The surface this minibinder covered on its target, a ferrous iron transporter FeoA-like domain-containing protein from Phycisphaerales, was made of several strands, the loops beside them and neighboring helices. It mixed nonpolar side chains with acidic and basic ones.

Target sequence: MVATESQQVYTVGVIVTEPTRTKPIRLTQLAQGQSARLDSSSLPDIQTEELRAMGLGPECELRVCKMGEPCIIWLGSGAGGCRIALAKKLADHLHVRPC

Starting binder, 76 residues long: PLSEEEIDEILAEVFRRAKKILKENGIKPNQIVKIKPPSPDPDDFSPDFILPEKDSGSLTLPLNYEGKNYTIEVLQ

A model of the two together, with the target as the first chain:
Amino acid sequence: MVATESQQVYTVGVIVTEPTRTKPIRLTQLAQGQSARLDSSSLPDIQTEELRAMGLGPECELRVCKMGEPCIIWLGSGAGGCRIALAKKLADHLHVRPC
Amino acid sequence: PLSEEEIDEILAEVFRRAKKILKENGIKPNQIVKIKPPSPDPDDFSPDFILPEKDSGSLTLPLNYEGKNYTIEVLQ
């Protein structure tokens, strides 16, 4: 059981290293050029599901290309991404964690 | 090839034109969410505007701008 004792101690220690996550902000509070991950949506479930089907789901990576009306974001982390234009009113209901 | 700034300006203009078309057809444009650039080889598509299905939570609006077909998805 010697190896078991070492594993038990090490597993507990990992919890201490979790970083403090930033507070979510509205997508419209990001600066142009700023990147973030989608945290949550305050839109009705039907609209949230439609956005998820378009690629705006939990933890998706995004970057603000142009802030204003519309808000233009880059959705994705690689060559397979796309630009999405969101009405500012809709973007105000999306909360993100800046990267 | 277009710069990112030029692409973003084109998308903003396509968005504004889409809002006008939706307003002219009695559709609230407040929830326009996505503008896809034209595909490299789309099938020919005749109408500039397709009305949504009544039970859909979104609609798809094709829009031709400067000779290119964009796809606009609007949440209702």
């Amino acid at each position: 059981m010697v190896a078991t004792e070492s594993q038990q101690v090490y597993t507990v220690g990992v919890i201490v290293t979790e970083p403090t996550r930033t507070k979510p902000i509205r997508l419209t509070q990001l600066a142009q050029g700023q990147s973030a991950r989608l945290d949550s949506s305050s839109l009705p479930d039907i609209q949230t599901e439609e956005l998820r089907a378009m690629g705006l789901g939990p933890e998706c990576e995004l970057r603000v290309c142009k802030m204003g009306e519309p808000c233009i974001i880059w959705l994705g982390s690689g060559a397979g991404g796309c630009r999405i234009a969101l009405a500012k009113k809709l973007a105000d209901h999306l909360h993100v964690r800046p990267c | 090839p277009l710069s990112e700034e030029e692409i973003d300006e084109i998308l903003a203009e396509v968005f504004r034109r889409a809002k006008k078309i939706l307003k002219e057809n009695g559709i609230k444009p407040n929830q326009i969410v996505k503008i896809k650039p034209p595909s490299p080889d789309p099938d020919d598509f005749s109408p500039d505007f397709i009305l949504p299905e009544k039970d859909s939570g979104s609609l798809t609006l094709p829009l031709n701008y400067e000779g290119k077909n964009y796809t606009i998805e609007v949440l209702q």

Every structure and binding outcome described here was computed, not measured. Each variant was compared with the parent sequence, meaning the best design up to that point.

The first variant combined I to E at position 7 with F to I at position 15, both in the binder's first helix. The starting design could not be placed reliably on the target, so neither original residue had known partners. If these substitutions were made, the prediction ran, binding would probably be compromised. The variant could not be placed either, leaving no contacts to explain the result, and it was dropped.

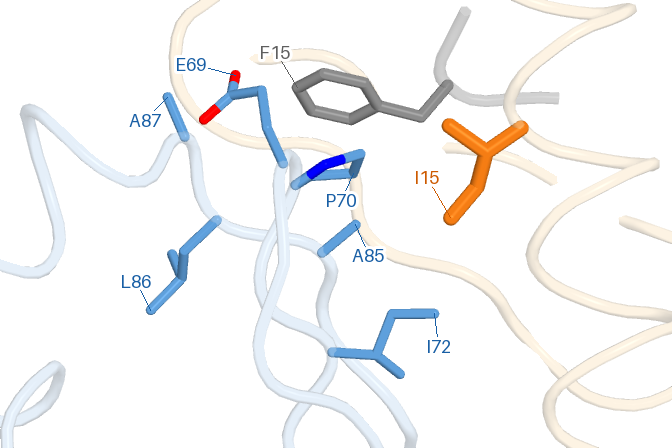
F to I at binder position 15, with the old side chain in gray, the new one in orange and target residues E69, P70, I72, A85, L86 and A87 in blue. Dashes in these pictures mark polar contacts in a single prediction; a bond that most other predictions lack is treated as absent in the text.

K to A at position 34 shortened a side chain in the binder's first strand, whose contacts were likewise unknown. Once the binder acquired this substitution, the complex was predicted to be more stable. A credible pose emerged, with binder A34 resting against target M54 and forming a backbone hydrogen bond with target A85. Removing a long, charged side chain near nonpolar residues may have let the two strands pair. This variant became the parent sequence.

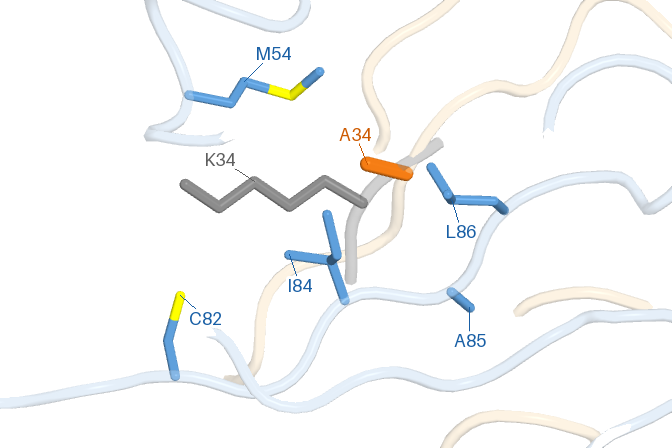
K to A at binder position 34, with target M54, C82, I84, A85 and L86.

Next door, I to K at position 35 replaced a residue that lay against target A85. Relative to the parent sequence, predicted affinity decreased sharply. The binder no longer had a dependable pose, plausibly because a charge is costly to bury where a nonpolar, strand-favoring side chain had fitted. Isoleucine was kept.

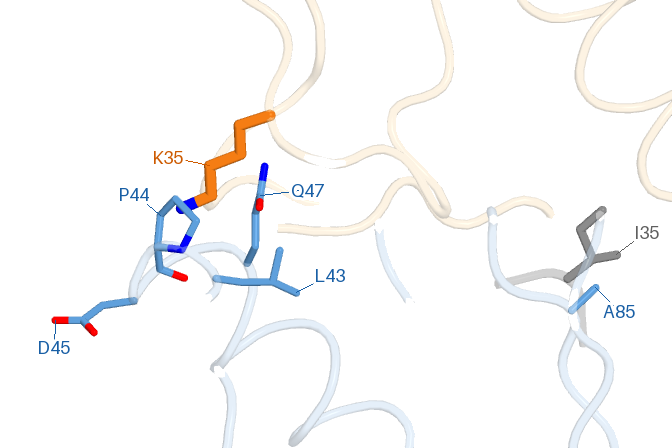
I to K at binder position 35, overlaid on the earlier design's pose, with target L43, P44, D45, Q47 and A85.

Near the start of its first helix, the binder was changed from E to P at position 4, where glutamate formed salt bridges with target R63 and R83. What followed for modelled binding was essentially no net effect. Proline only grazed target R83, which suggested that the lost bridges had contributed little, as is common for ion pairs exposed to water. The substitution was not carried forward.

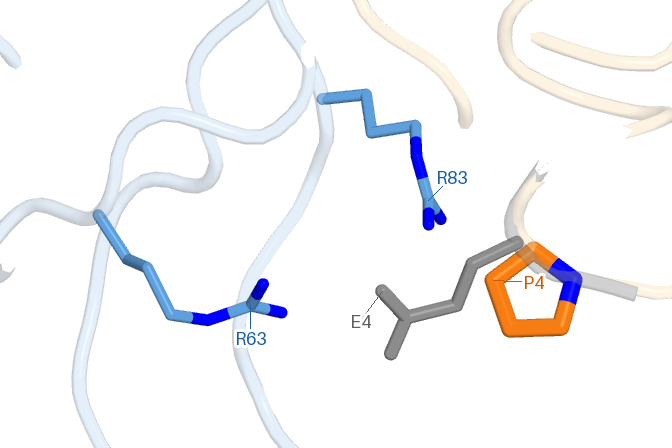
E to P at binder position 4, with target R63 and R83.

Another variant paired F to I at position 15 with V to F at position 33. Binder F15 had lain across target P70, A85, L86 and A87, while V33, in the binder's first strand, met target L51, M54 and L90. In terms of predicted binding, the pair made the binder far inferior to the parent sequence. No reliable pose remained. Losing a broad ring at one site or crowding one into the other could each have been responsible, and both substitutions were discarded.

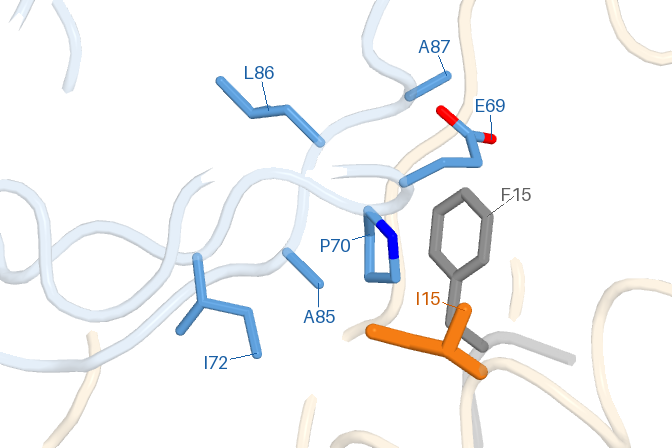
F to I at binder position 15, overlaid on the earlier design's pose, with target P70, A85, L86 and A87 among the residues drawn.

D to L at position 8 was then tried with F to V at position 15. Binder D8, on the same helix as F15, had touched target K66 and I72 and formed a salt bridge with target R83. With these substitutions, computed affinity fell steeply. The binder's placement became uncertain, perhaps because it gave up both a charge pair and the ring's packing surface. The parent sequence stood.

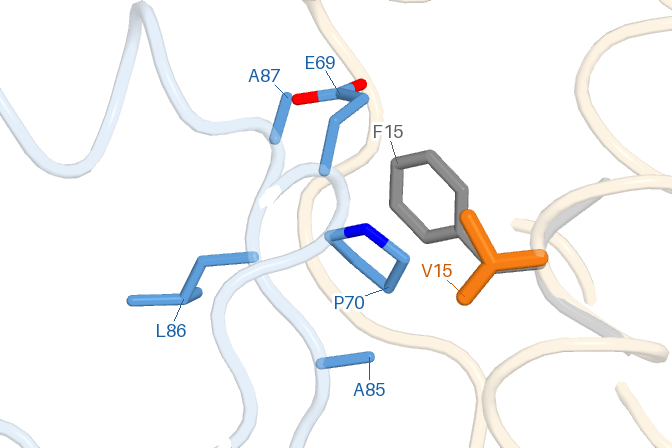
F to V at binder position 15, overlaid on the earlier design's pose, with target E69, P70, A85, L86 and A87.

A to R at position 12 enlarged a helix residue that rested on target P70. If this substitution were made, binding was expected to be more or less untouched. Arginine kept that contact and also reached target K66, bringing positive charges close together. The extra packing and the repulsion may have cancelled, and alanine stayed.

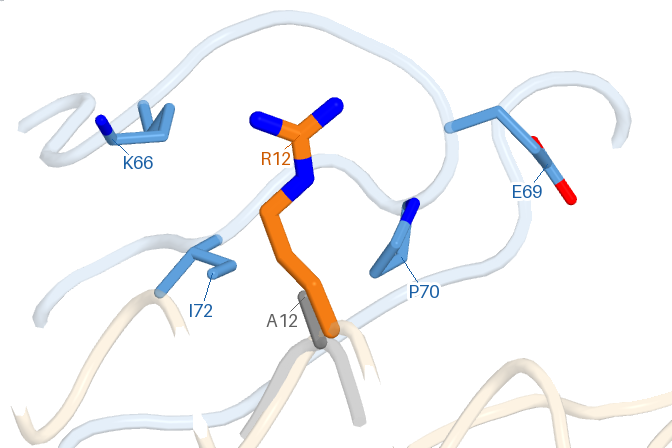
A to R at binder position 12, with target K66, E69, P70 and I72.

In the first strand, I to L at position 32 came with I to R at position 35. Binder I32 had shared a backbone hydrogen bond with target A87, and binder I35 had touched target A85. With both in place, the modelled complex was much less stable, and the variant was rejected. Its pose was too uncertain to assign contacts. Leucine can make the same backbone bond as isoleucine, so the earlier lysine result made a positive charge at position 35 the likelier cause, though neither substitution was tested alone.

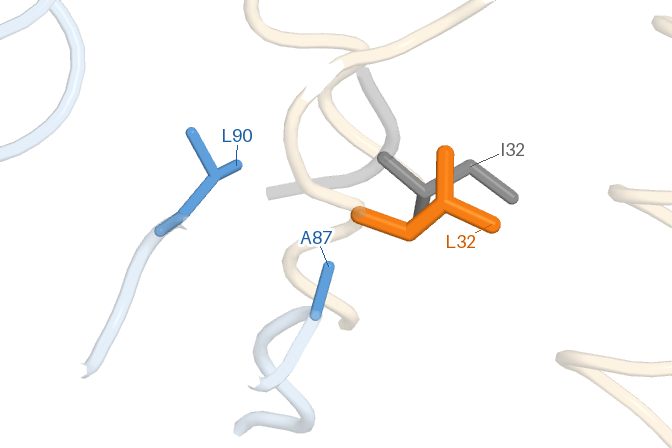
I to L at binder position 32, overlaid on the earlier design's pose, with target A87 and L90.

F to L at position 15, made on its own, replaced the ring that spanned target P70 and A85 through A87. Against the parent sequence, predicted affinity decreased greatly. The binder again lacked a trustworthy pose. Since leucine is nonpolar and suits a helix, the site appeared to need the size or flat shape of phenylalanine, a reading consistent with the variants carrying isoleucine or valine there. Binder F15 was retained.

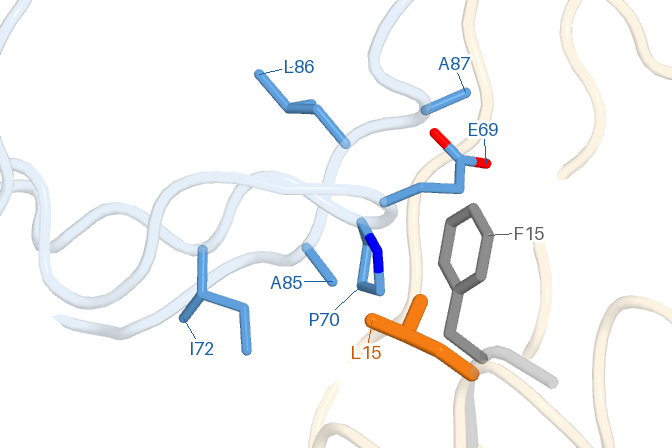
F to L at binder position 15, overlaid on the earlier design's pose, with target E69, P70, I72 and A85 through A87.

The binder was next changed in its loops, by N to D at position 30 and K to M at position 36. The asparagine had only brushed target A87, K89 and L90, and the lysine had no lasting partner. What followed was an enhancement of predicted binding. Binder M36 settled against target R83, binder D30 lightly touched target K89, and binder Q31 gained a hydrogen bond to target Q47. Both substitutions made the binder less positive near basic target residues, which may have helped, but their shares could not be separated. Both entered the parent sequence.

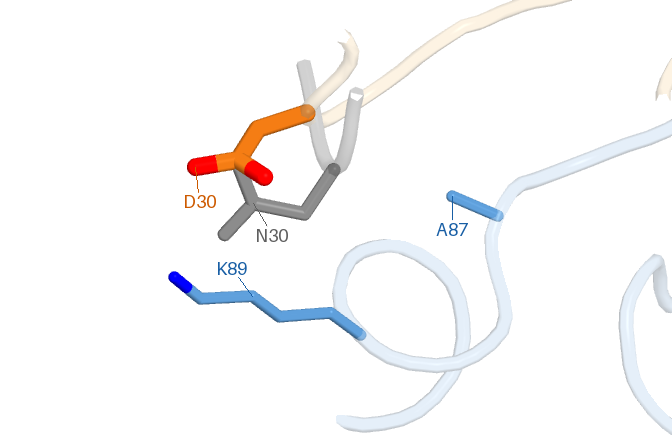
N to D at binder position 30, with target A87 and K89.

S to D at position 39 altered a loop residue with no persistent target contact. In terms of modelled binding, it made the binder superior to the parent sequence. Aspartate found no steady partner either, although binder I35 now reached target M54. The contacts offered no direct explanation, leaving loop shape or overall charge as possibilities. The substitution was carried forward.

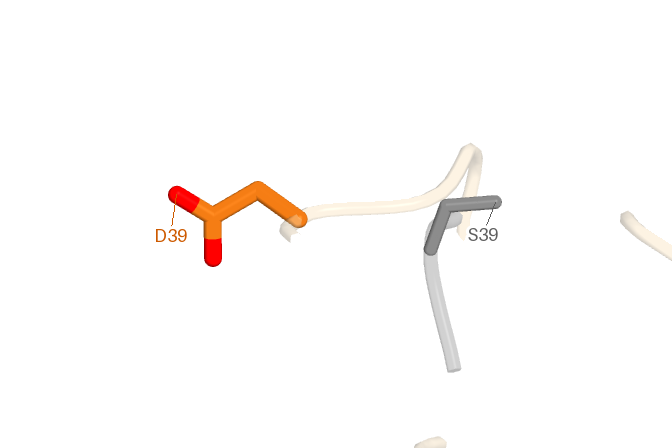
S to D at binder position 39, with no target residue near enough to be drawn.

E to R at position 9, in the helix, was combined with Q to S at position 31, in a loop. Binder E9 had skimmed target K66, and binder Q31 had leaned on target L90. With this pair, predicted affinity rose. Binder R9 held no regular contact, binder S31 only grazed target Q47, A87 and L90, and binder I35 drew away from target M54. These sparser contacts did not account for the gain. The variant became the parent sequence.

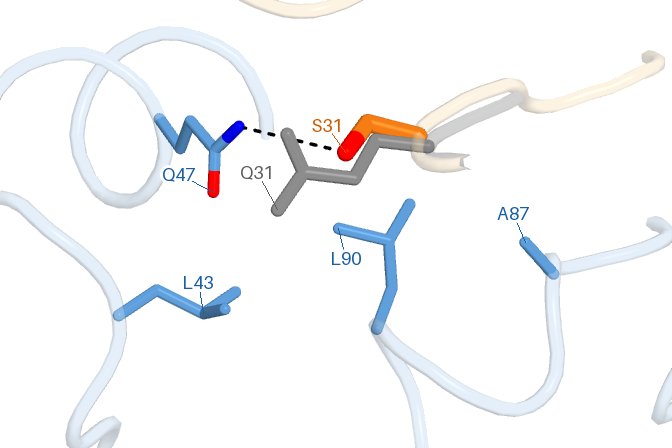
Q to S at binder position 31, with target L43, Q47, A87 and L90.

P to Y at position 52 and S to R at position 58 both fell in loops. The proline had no consistent target contact, whereas the serine sat against target E50 and hydrogen-bonded to it. If both were made, binding was predicted to be severely compromised. Neither new side chain engaged the target, and packing shifted elsewhere, with binder I7 leaving target R83 and binder L11 leaving target I84 as other contacts formed. Losing the serine's bond or the proline's rigidity might have unsettled the fit. Neither substitution was kept.

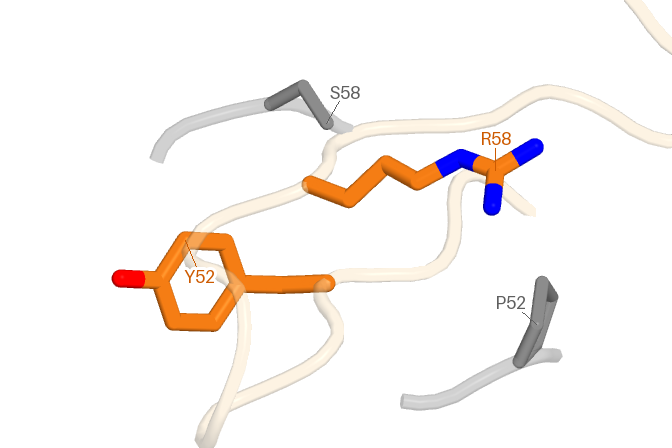
P to Y at binder position 52 and S to R at position 58, with the old binder overlaid on the new pose and no target residue near enough to be drawn.

P to Y at position 52 was also paired with I to A at position 7, a helix residue that lay along target R83. When the binder acquired these two, the computed complex was less stable. Alanine still touched target R83, tyrosine again had no stable partner, and binder I35 regained target M54. Thinner packing at position 7 or a looser loop at position 52 could have been the cause. The parent sequence was unchanged.

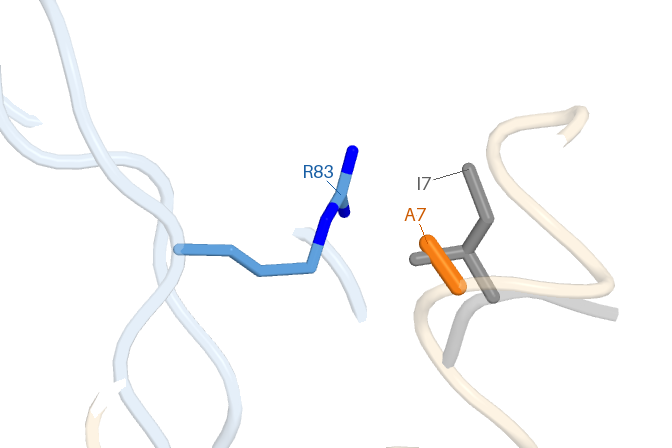
I to A at binder position 7, with target R83.

K to R at position 19 exchanged the basic residue that linked the helix to target E69 through a salt bridge. With the parent sequence as reference, modelled affinity decreased sharply. Yet arginine preserved the bridge and added packing against the same glutamate, so the contacts left the loss unexplained. Keeping the charge was evidently not enough, and lysine stayed.

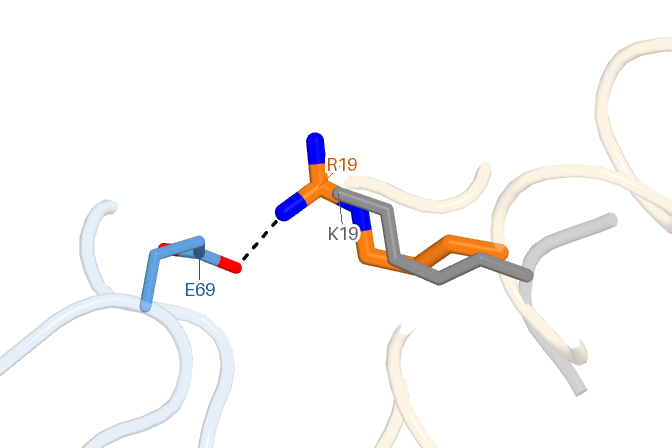
K to R at binder position 19, with target E69.

The binder was then changed by D to Q at position 8 and A to W at position 34. The aspartate had touched target I72 and paired with target R83, while the alanine's backbone bonded to target A85. A large impairment of predicted binding followed. Binder Q8 met target C65 and I72 but made no salt bridge, and binder W34 pressed against target M54 and I84 without the backbone bond. Binder L11 also lost target I84 and A85, and binder V33 lost target L86. The bulky ring may have pried the strands apart, though the missing charge could also have mattered. The variant was set aside.

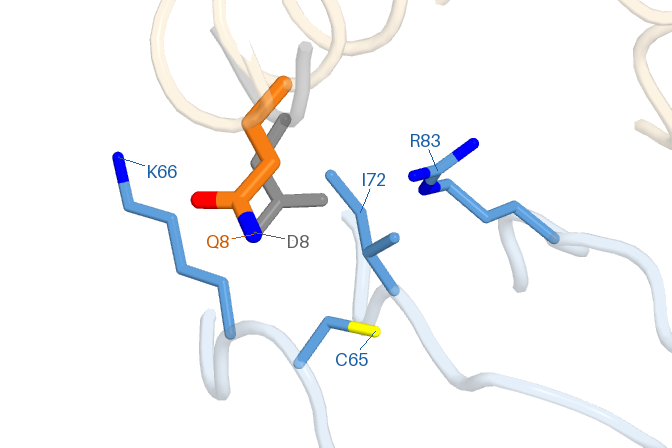
D to Q at binder position 8, with target C65, K66, I72 and R83.

A to T at position 12 revisited the helix residue resting on target P70. In terms of expected binding, it left the binder far inferior to the parent sequence and was not kept. Threonine still touched target P70, so no lost contact explained the drop. Because the larger arginine had been tolerated, size alone was an unlikely reason. Threonine branches right beside the backbone, which may have strained the helix or its fit.

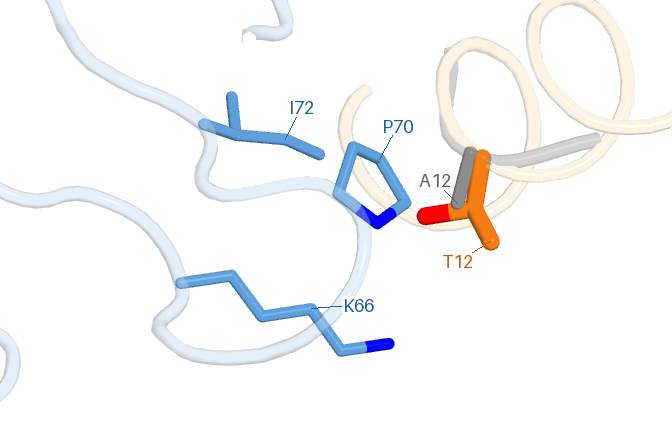
A to T at binder position 12, with target K66, P70 and I72.

The best design overall carried K to A at position 34, N to D at position 30, K to M at position 36, S to D at position 39, E to R at position 9 and Q to S at position 31. It was predicted to bind far better than the starting design, with a confidently modelled interface.

Final sequence: PLSEEEIDRILAEVFRRAKKILKENGIKPDSIVAIMPPDPDPDDFSPDFILPEKDSGSLTLPLNYEGKNYTIEVLQ

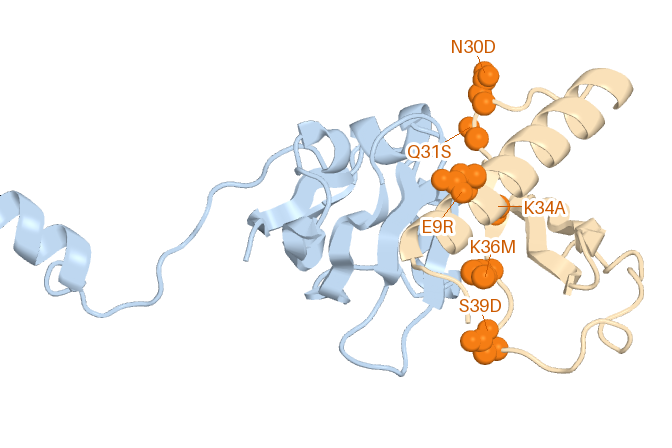
The whole final complex, with the target in pale blue, the binder in pale orange and side chains that differ from the start as orange spheres.

Against this target, the predictions favored a binder that paired with its strand through backbone hydrogen bonds, from binder I32, A34 and M36 to target A87, A85 and R83, respectively. They favored a small residue at binder position 34 between nonpolar ones, with binder V33 against target M54 and L86 and binder I35 against target I84. Alongside, the best-performing helix offered an aromatic F15 to the patch around target P70 and A85 through A87, with nonpolar support from binder I7 and L11. It also kept aspartate at position 8 for target R83 and lysine at position 19 for target E69, whereas the salt bridges of binder E4 appeared dispensable.

Around that core, the favored design set binder D30 against target K89, binder S58 against target E50 and binder L75 near target L51 and L90, and it benefited from aspartate at position 39 without a direct contact. The predictions argued against smaller aliphatic residues at binder position 15, positive charge at 35, threonine at 12 and arginine at 19. On the weaker evidence of paired substitutions, they also discouraged bulky rings at 33 and 34 and replacing binder I7, D8, P52 or S58.